User: The target is a Fur family transcriptional regulator from the Asgard group. Its site is an exposed β-strand with helices alongside.

Target sequence: MEERLRESGLRITPQRLELLRVLEKHGKDHPSFSQVYEAVRTRLQSVSQSTVLKNMATFEDMGIVRSFSFRGETHYELNPKPHVNLIDATGKIVDIEGGEIKKVLNELIDTIKREAGIETKTLLVMVE

Starting minibinder: GPSPISRNIFYIGDLIFRFEVEGKKLRVFVLEDGRDPSDWNENFDVEVERDKNKQLQITIRRR

Structure prediction before any mutation:
């Protein structure tokens, strides 16, 4: 992820490095914005929510993270590709991936474009 | 198991999805495999969102 910052021309700041560390450590757990913010504050106590929010938006524009809505909150994941998220018995968000699911989701994207005229770069199916 | 793909019906795990277009709005119908075919969306709330990044999110919640 740090290499992608360099390639993008973005300045490498302490806030961005810490945010990447948090995402690398916790991103597979689909953290909420509040969880990301609190994790960054552990080392950078003076960082503002607006600074974190702006950097997360920048990371999303770069394809580093993907945001999605879950139970009225913004959550994040490191997987920008079409996929399915399930909510398991403990309430945890779990990614489902595999060649068969990828094939089904890509065909779904094609069908939505053909039938509804809606073109999308990515598709997230969230099953609670 | 196999994931049959047709014009408007898809299987993802135990769920069957059916898509319909009404004007420019996409409608999504969900049914658990093995349930009565008359029960589309009976046990699910379905939400379709599209954001500024042209990402499509389909959220399915059990009632």
């Amino acid at each position: 992820m740090e290499e992608r910052l360099r390639e993008s021309g973005l300045r490498i700041t302490p806030q961005r490095l810490e945010l990447l560390r948090v995402l690398e450590k916790h991103g597979k757990d689909h953290p909420s914005f509040s969880q990301v913010y609190e994790a960054v504050r552990t080392r950078l106590q003076s960082v503002s929510q607006s600074t974190v929010l702006k950097n997360m938006a920048t990371f999303e524009d770069m394809g580093i993270v993907r945001s999605f809505s879950f139970r009225g909150e913004t959550h994040y994941e490191l997987n920008p590709k079409p996929h399915v998220n399930l909510i398991d018995a403990t309430g945890k968000i779990v990614d489902i991936e595999g060649g068969e699911i990828k094939k089904v989701l890509n065909e779904l994207i094609d069908t939505i474009k053909r039938e509804a005229g809606i073109e999308t770069k990515t598709l997230l199916v969230m099953v609670e | 198991g196999p994931s049959p793909i047709s014009r408007n019906i898809f299987y993802i795990g135990d769920l069957i999805f059916r898509f319909e277009v009404e004007g420019k709005k996409l409608r999504v119908f969900v049914l658990e495999d093995g349930r009565d075919p008359s029960d589309w969306n009976e046990n699910f709330d379905v939400e379709v969102e599209r954001d500024k990044n042209k990402q499509l999110q389909i959220t399915i919640r059990r009632r």

How do they meet?

Model: Binder residues 54–61 form a strand that pairs with target K121–E128, while binder F10, F19 and V21 rest on the target helix spanning V104–A116. All structures and binding outcomes here come from computation, not experiment. Each candidate is built on and compared with the template, the best design so far.

User: What does Q57→L do?

Model: Predicted affinity falls. Binder Q57 hydrogen-bonds to the target's S69 backbone and touches L124. Leucine cannot make that bond, a plausible cause, though the candidate has no reliable pose.

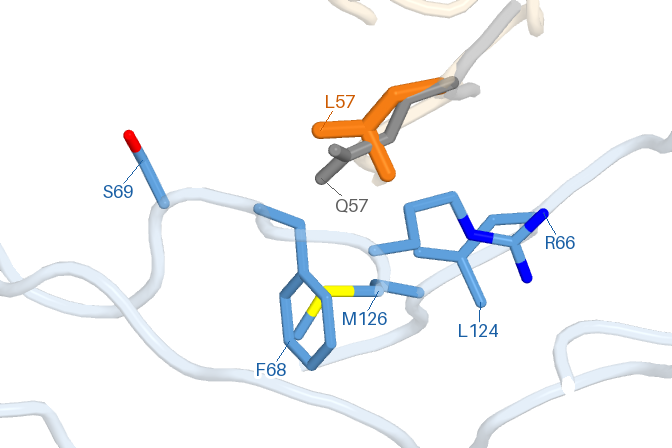
Q57→L near target S69 and L124, with the old side chain gray, the new one orange and target residues blue. Each close-up shows one of several predicted models, with close polar atoms joined by dashes; the description keeps to bonds found in a majority of the models.

User: And N53→Y/I60→R?

Model: The pair is predicted to diminish binding. Binder N53 only grazes target E60, D61 and K121, while I60 lies against target V127. The new placement is uncertain, but a charge may suit that nonpolar spot poorly.

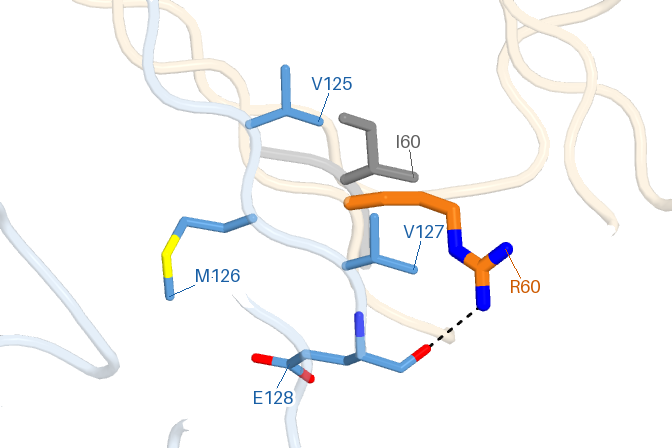
I60→R beside target V125–E128.

User: What about L15→V/I58→M?

Model: Predicted affinity drops. Binder L15 and I58 contact target V127 and L123, respectively. A shorter valine and a more flexible methionine could loosen this packing, although no dependable pose shows it.

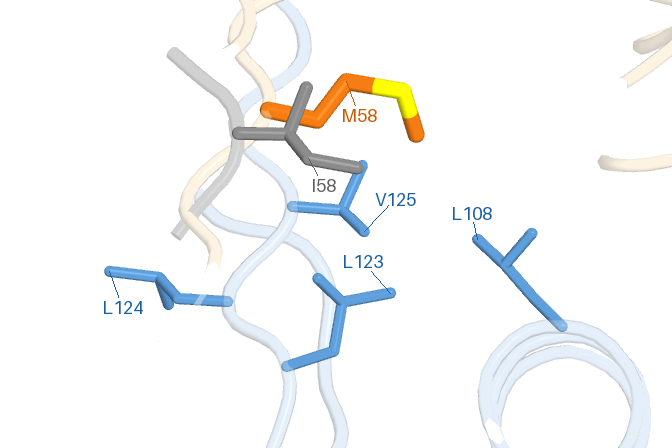
I58→M near target L108 and L123.

User: How does I12→V/I60→K fare?

Model: Predicted affinity falls, and the docking is unresolved. Valine trims the side chain touching target V84, and lysine, like arginine, brings charge toward target V127. Either could matter.

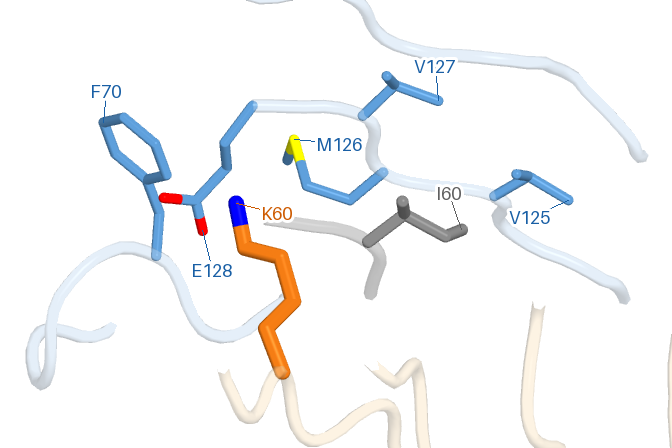
I60→K, overlaid on the template's pose, near target V125–E128.

User: R50→F/R61→L?

Model: This is predicted to diminish binding. The binder's arginines lie against target I118 and E128, respectively. Losing positive charge near an acidic residue may hurt, but the new contacts cannot be assigned.

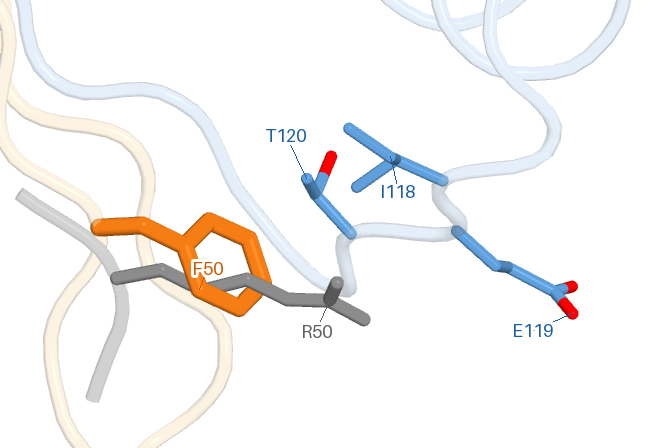
R50→F beside target I118, E119 and T120.

User: What happens with R7→Q/I58→Y?

Model: Predicted affinity declines. Binder R7 hardly reaches target T111 and E115, whereas I58 sits within the paired strand against target L123. Tyrosine might crowd that spot, though the complex is too uncertain to tell.

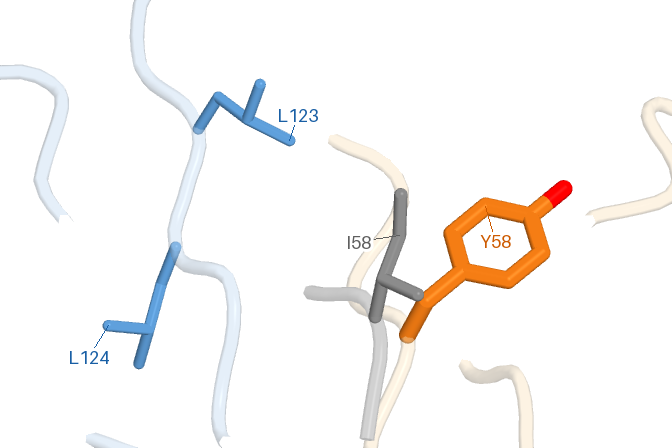
I58→Y, overlaid on the template's pose, near target L123 and L124.

User: And V21→I/K54→G?

Model: Predicted affinity is about unchanged, so the template stays. Binder I21 adds target I112 to valine's contacts with E115 and A116. G54 loses lysine's backbone bonds to target T120 and K121, and binder T59 leaves target M126. Gains and losses may cancel.

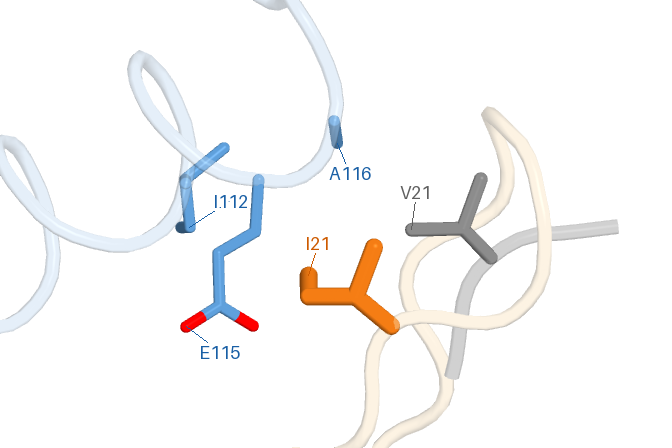
V21→I beside target I112, E115 and A116.

User: What about F19→N/K54→T?

Model: These mutations are predicted to diminish binding. Binder F19 covers target L108, and K54 bonds through its backbone to target T120 and K121. No trustworthy pose emerges, but small, polar asparagine is probably a poor partner for leucine.

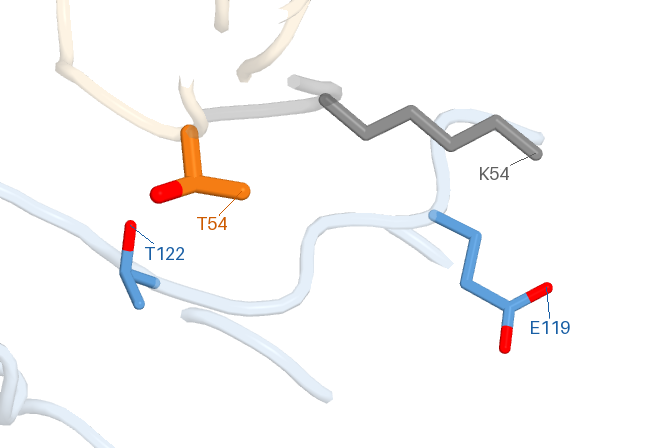
K54→T, overlaid on the template's pose, near target E119 and T122.

User: L56→V alone?

Model: Predicted affinity holds roughly steady, and the starting design remains the template. Valine loses leucine's reach to target I112 but keeps the L123 contact and backbone pairing with T122 and L124, which may suffice.

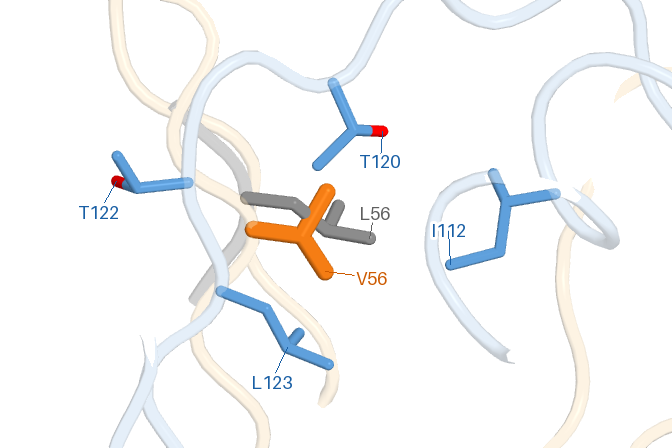
L56→V among target I112, T120, T122 and L123.

User: What does N53→R do?

Model: Predicted affinity rises sharply, and this candidate becomes the template. Where asparagine scarcely met the target, arginine extends from the binder loop to form salt bridges with target E60 and D61. Binder Q55 also gains a hydrogen bond to target E60. Length and positive charge appear to suit this acidic patch.

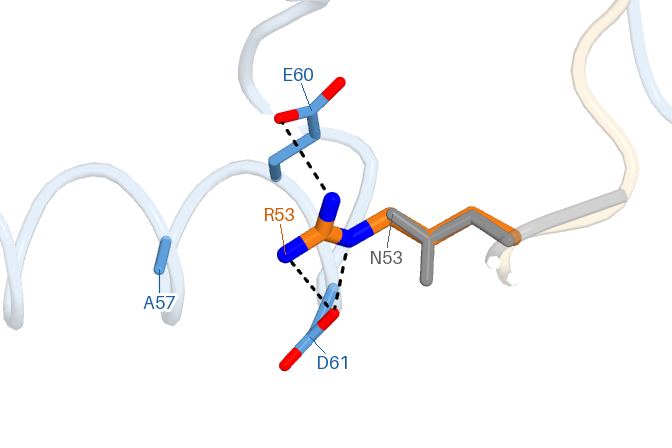
N53→R near target A57, E60 and D61.

User: How about F19→R/K54→Y?

Model: Predicted affinity falls steeply. In the template, binder F19 touches target L108 and T111, and K54 lies against target E119. The candidate cannot be placed reliably, but adding charge at a nonpolar patch and removing it beside a glutamate could both be costly.

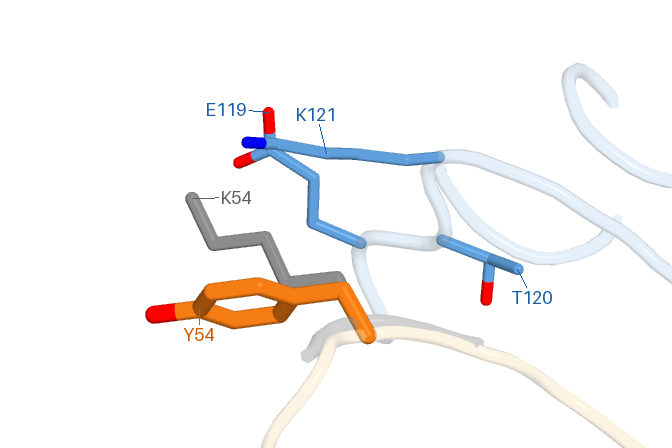
K54→Y beside target E119, T120 and K121.

User: And R50→N?

Model: It is predicted to diminish binding. Binder R50 rests on target I118 and hydrogen-bonds to T120, while asparagine merely brushes I118, apparently too short. Neighboring contacts also go, including binder Q55's bond to target E60.

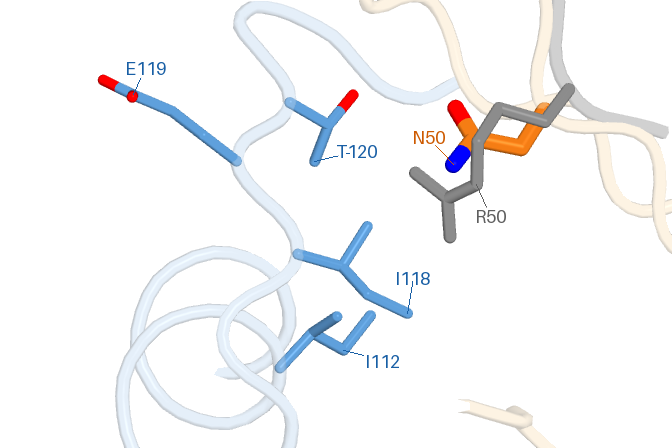
R50→N near target I118 and T120.

User: What comes of Q55→N/L56→M?

Model: The pair is predicted to boost binding, and both mutations join the template. Binder N55 stays against target R66 and hydrogen-bonds to T122, where glutamine bonded to E60. M56 keeps the strand pairing and trades packing against target T120 for I112. That more hydrophobic contact may help, but neither mutation is assessed alone.

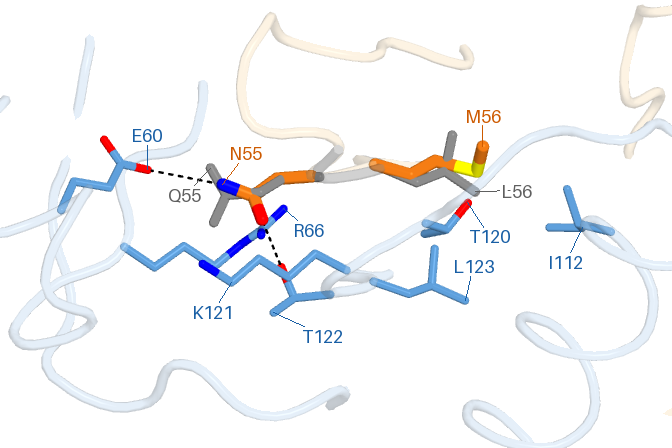
Q55→N/L56→M among target E60, R66, I112 and T122.

User: M56→W/Q57→Y?

Model: Predicted affinity falls. Binder W56 still touches target I112 and L123 and adds a bond to T120, but Y57 loses glutamine's contacts with target F68 and S69, including the hydrogen bond. Binder R53 also loses its salt bridge to target E60. The bulky rings may shift the interface.

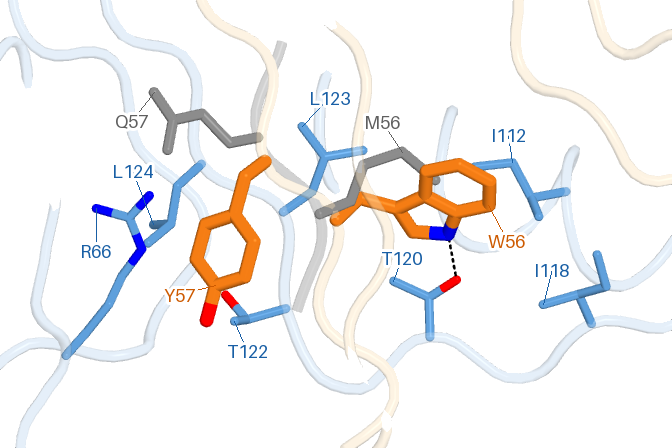
M56→W/Q57→Y near target R66, I112, T120 and L124.

User: What about L15→Y/R53→E?

Model: This candidate is predicted to diminish binding. Binder Y15 meets target V127 more fully than leucine does, but E53 gives up the salt bridges to target E60 and D61. The charge reversal probably outweighs the added packing.

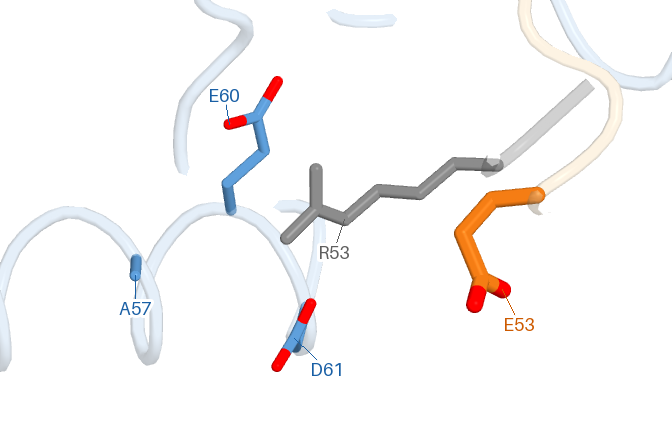
R53→E near target A57, E60 and D61.

User: And I12→L/I60→F?

Model: Predicted affinity rises, and both mutations are carried forward. Binder L12 keeps the contact with target V84 and adds L86. F60 preserves backbone bonds to target M126 and E128 and gains packing against V125, while binder F17 shifts from target V125 to V127. Together they seem to cover the nonpolar surface better.

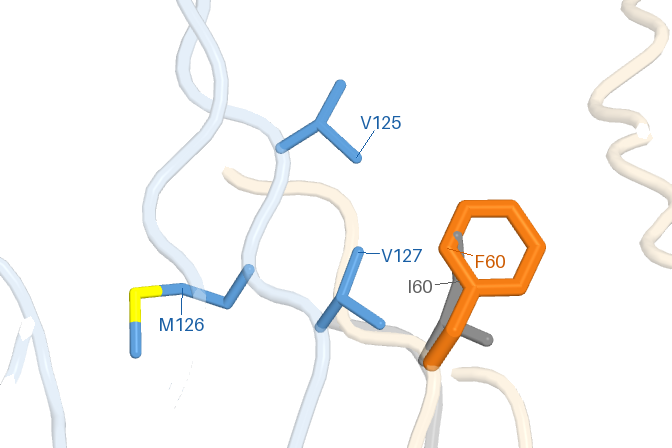
I60→F beside target V125, M126 and V127.

User: Which design ranks best overall?

Model: That last candidate, with predicted affinity far above the start. It carries I12→L/N53→R/Q55→N/L56→M/I60→F.

Final sequence: GPSPISRNIFYLGDLIFRFEVEGKKLRVFVLEDGRDPSDWNENFDVEVERDKRKNMQITFRRR

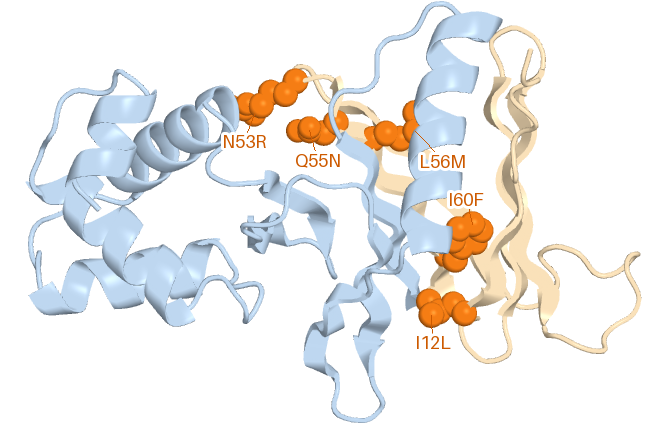
The final complex, with the target pale blue, the binder pale orange and side chains that differ from the start as orange spheres.

User: What does this target want from a binder?

Model: The predictions favor a strand whose backbone at binder positions 54, 56, 58 and 60 pairs with target K121–E128. Hydrophobic side chains support it: methionine at 56, isoleucine at 58 and phenylalanine at 60, with binder L12 against target V84 and L86, and binder F10 and F19 on the target helix.

Around that core, they favor polar partners. The clearest is arginine at binder position 53, facing target E60 and D61. Binder R50 reaches target T120, binder N55 bonds to target T122, and binder Q57 bonds to the target's S69 backbone.

They disfavor shortening binder R50 to asparagine or losing Q57's hydrogen bond. Less certainly, since the evidence comes from paired mutations, they also disfavor negative charge at binder position 53, positive charge at 60, polar or charged residues at 19, and methionine or tyrosine at 58.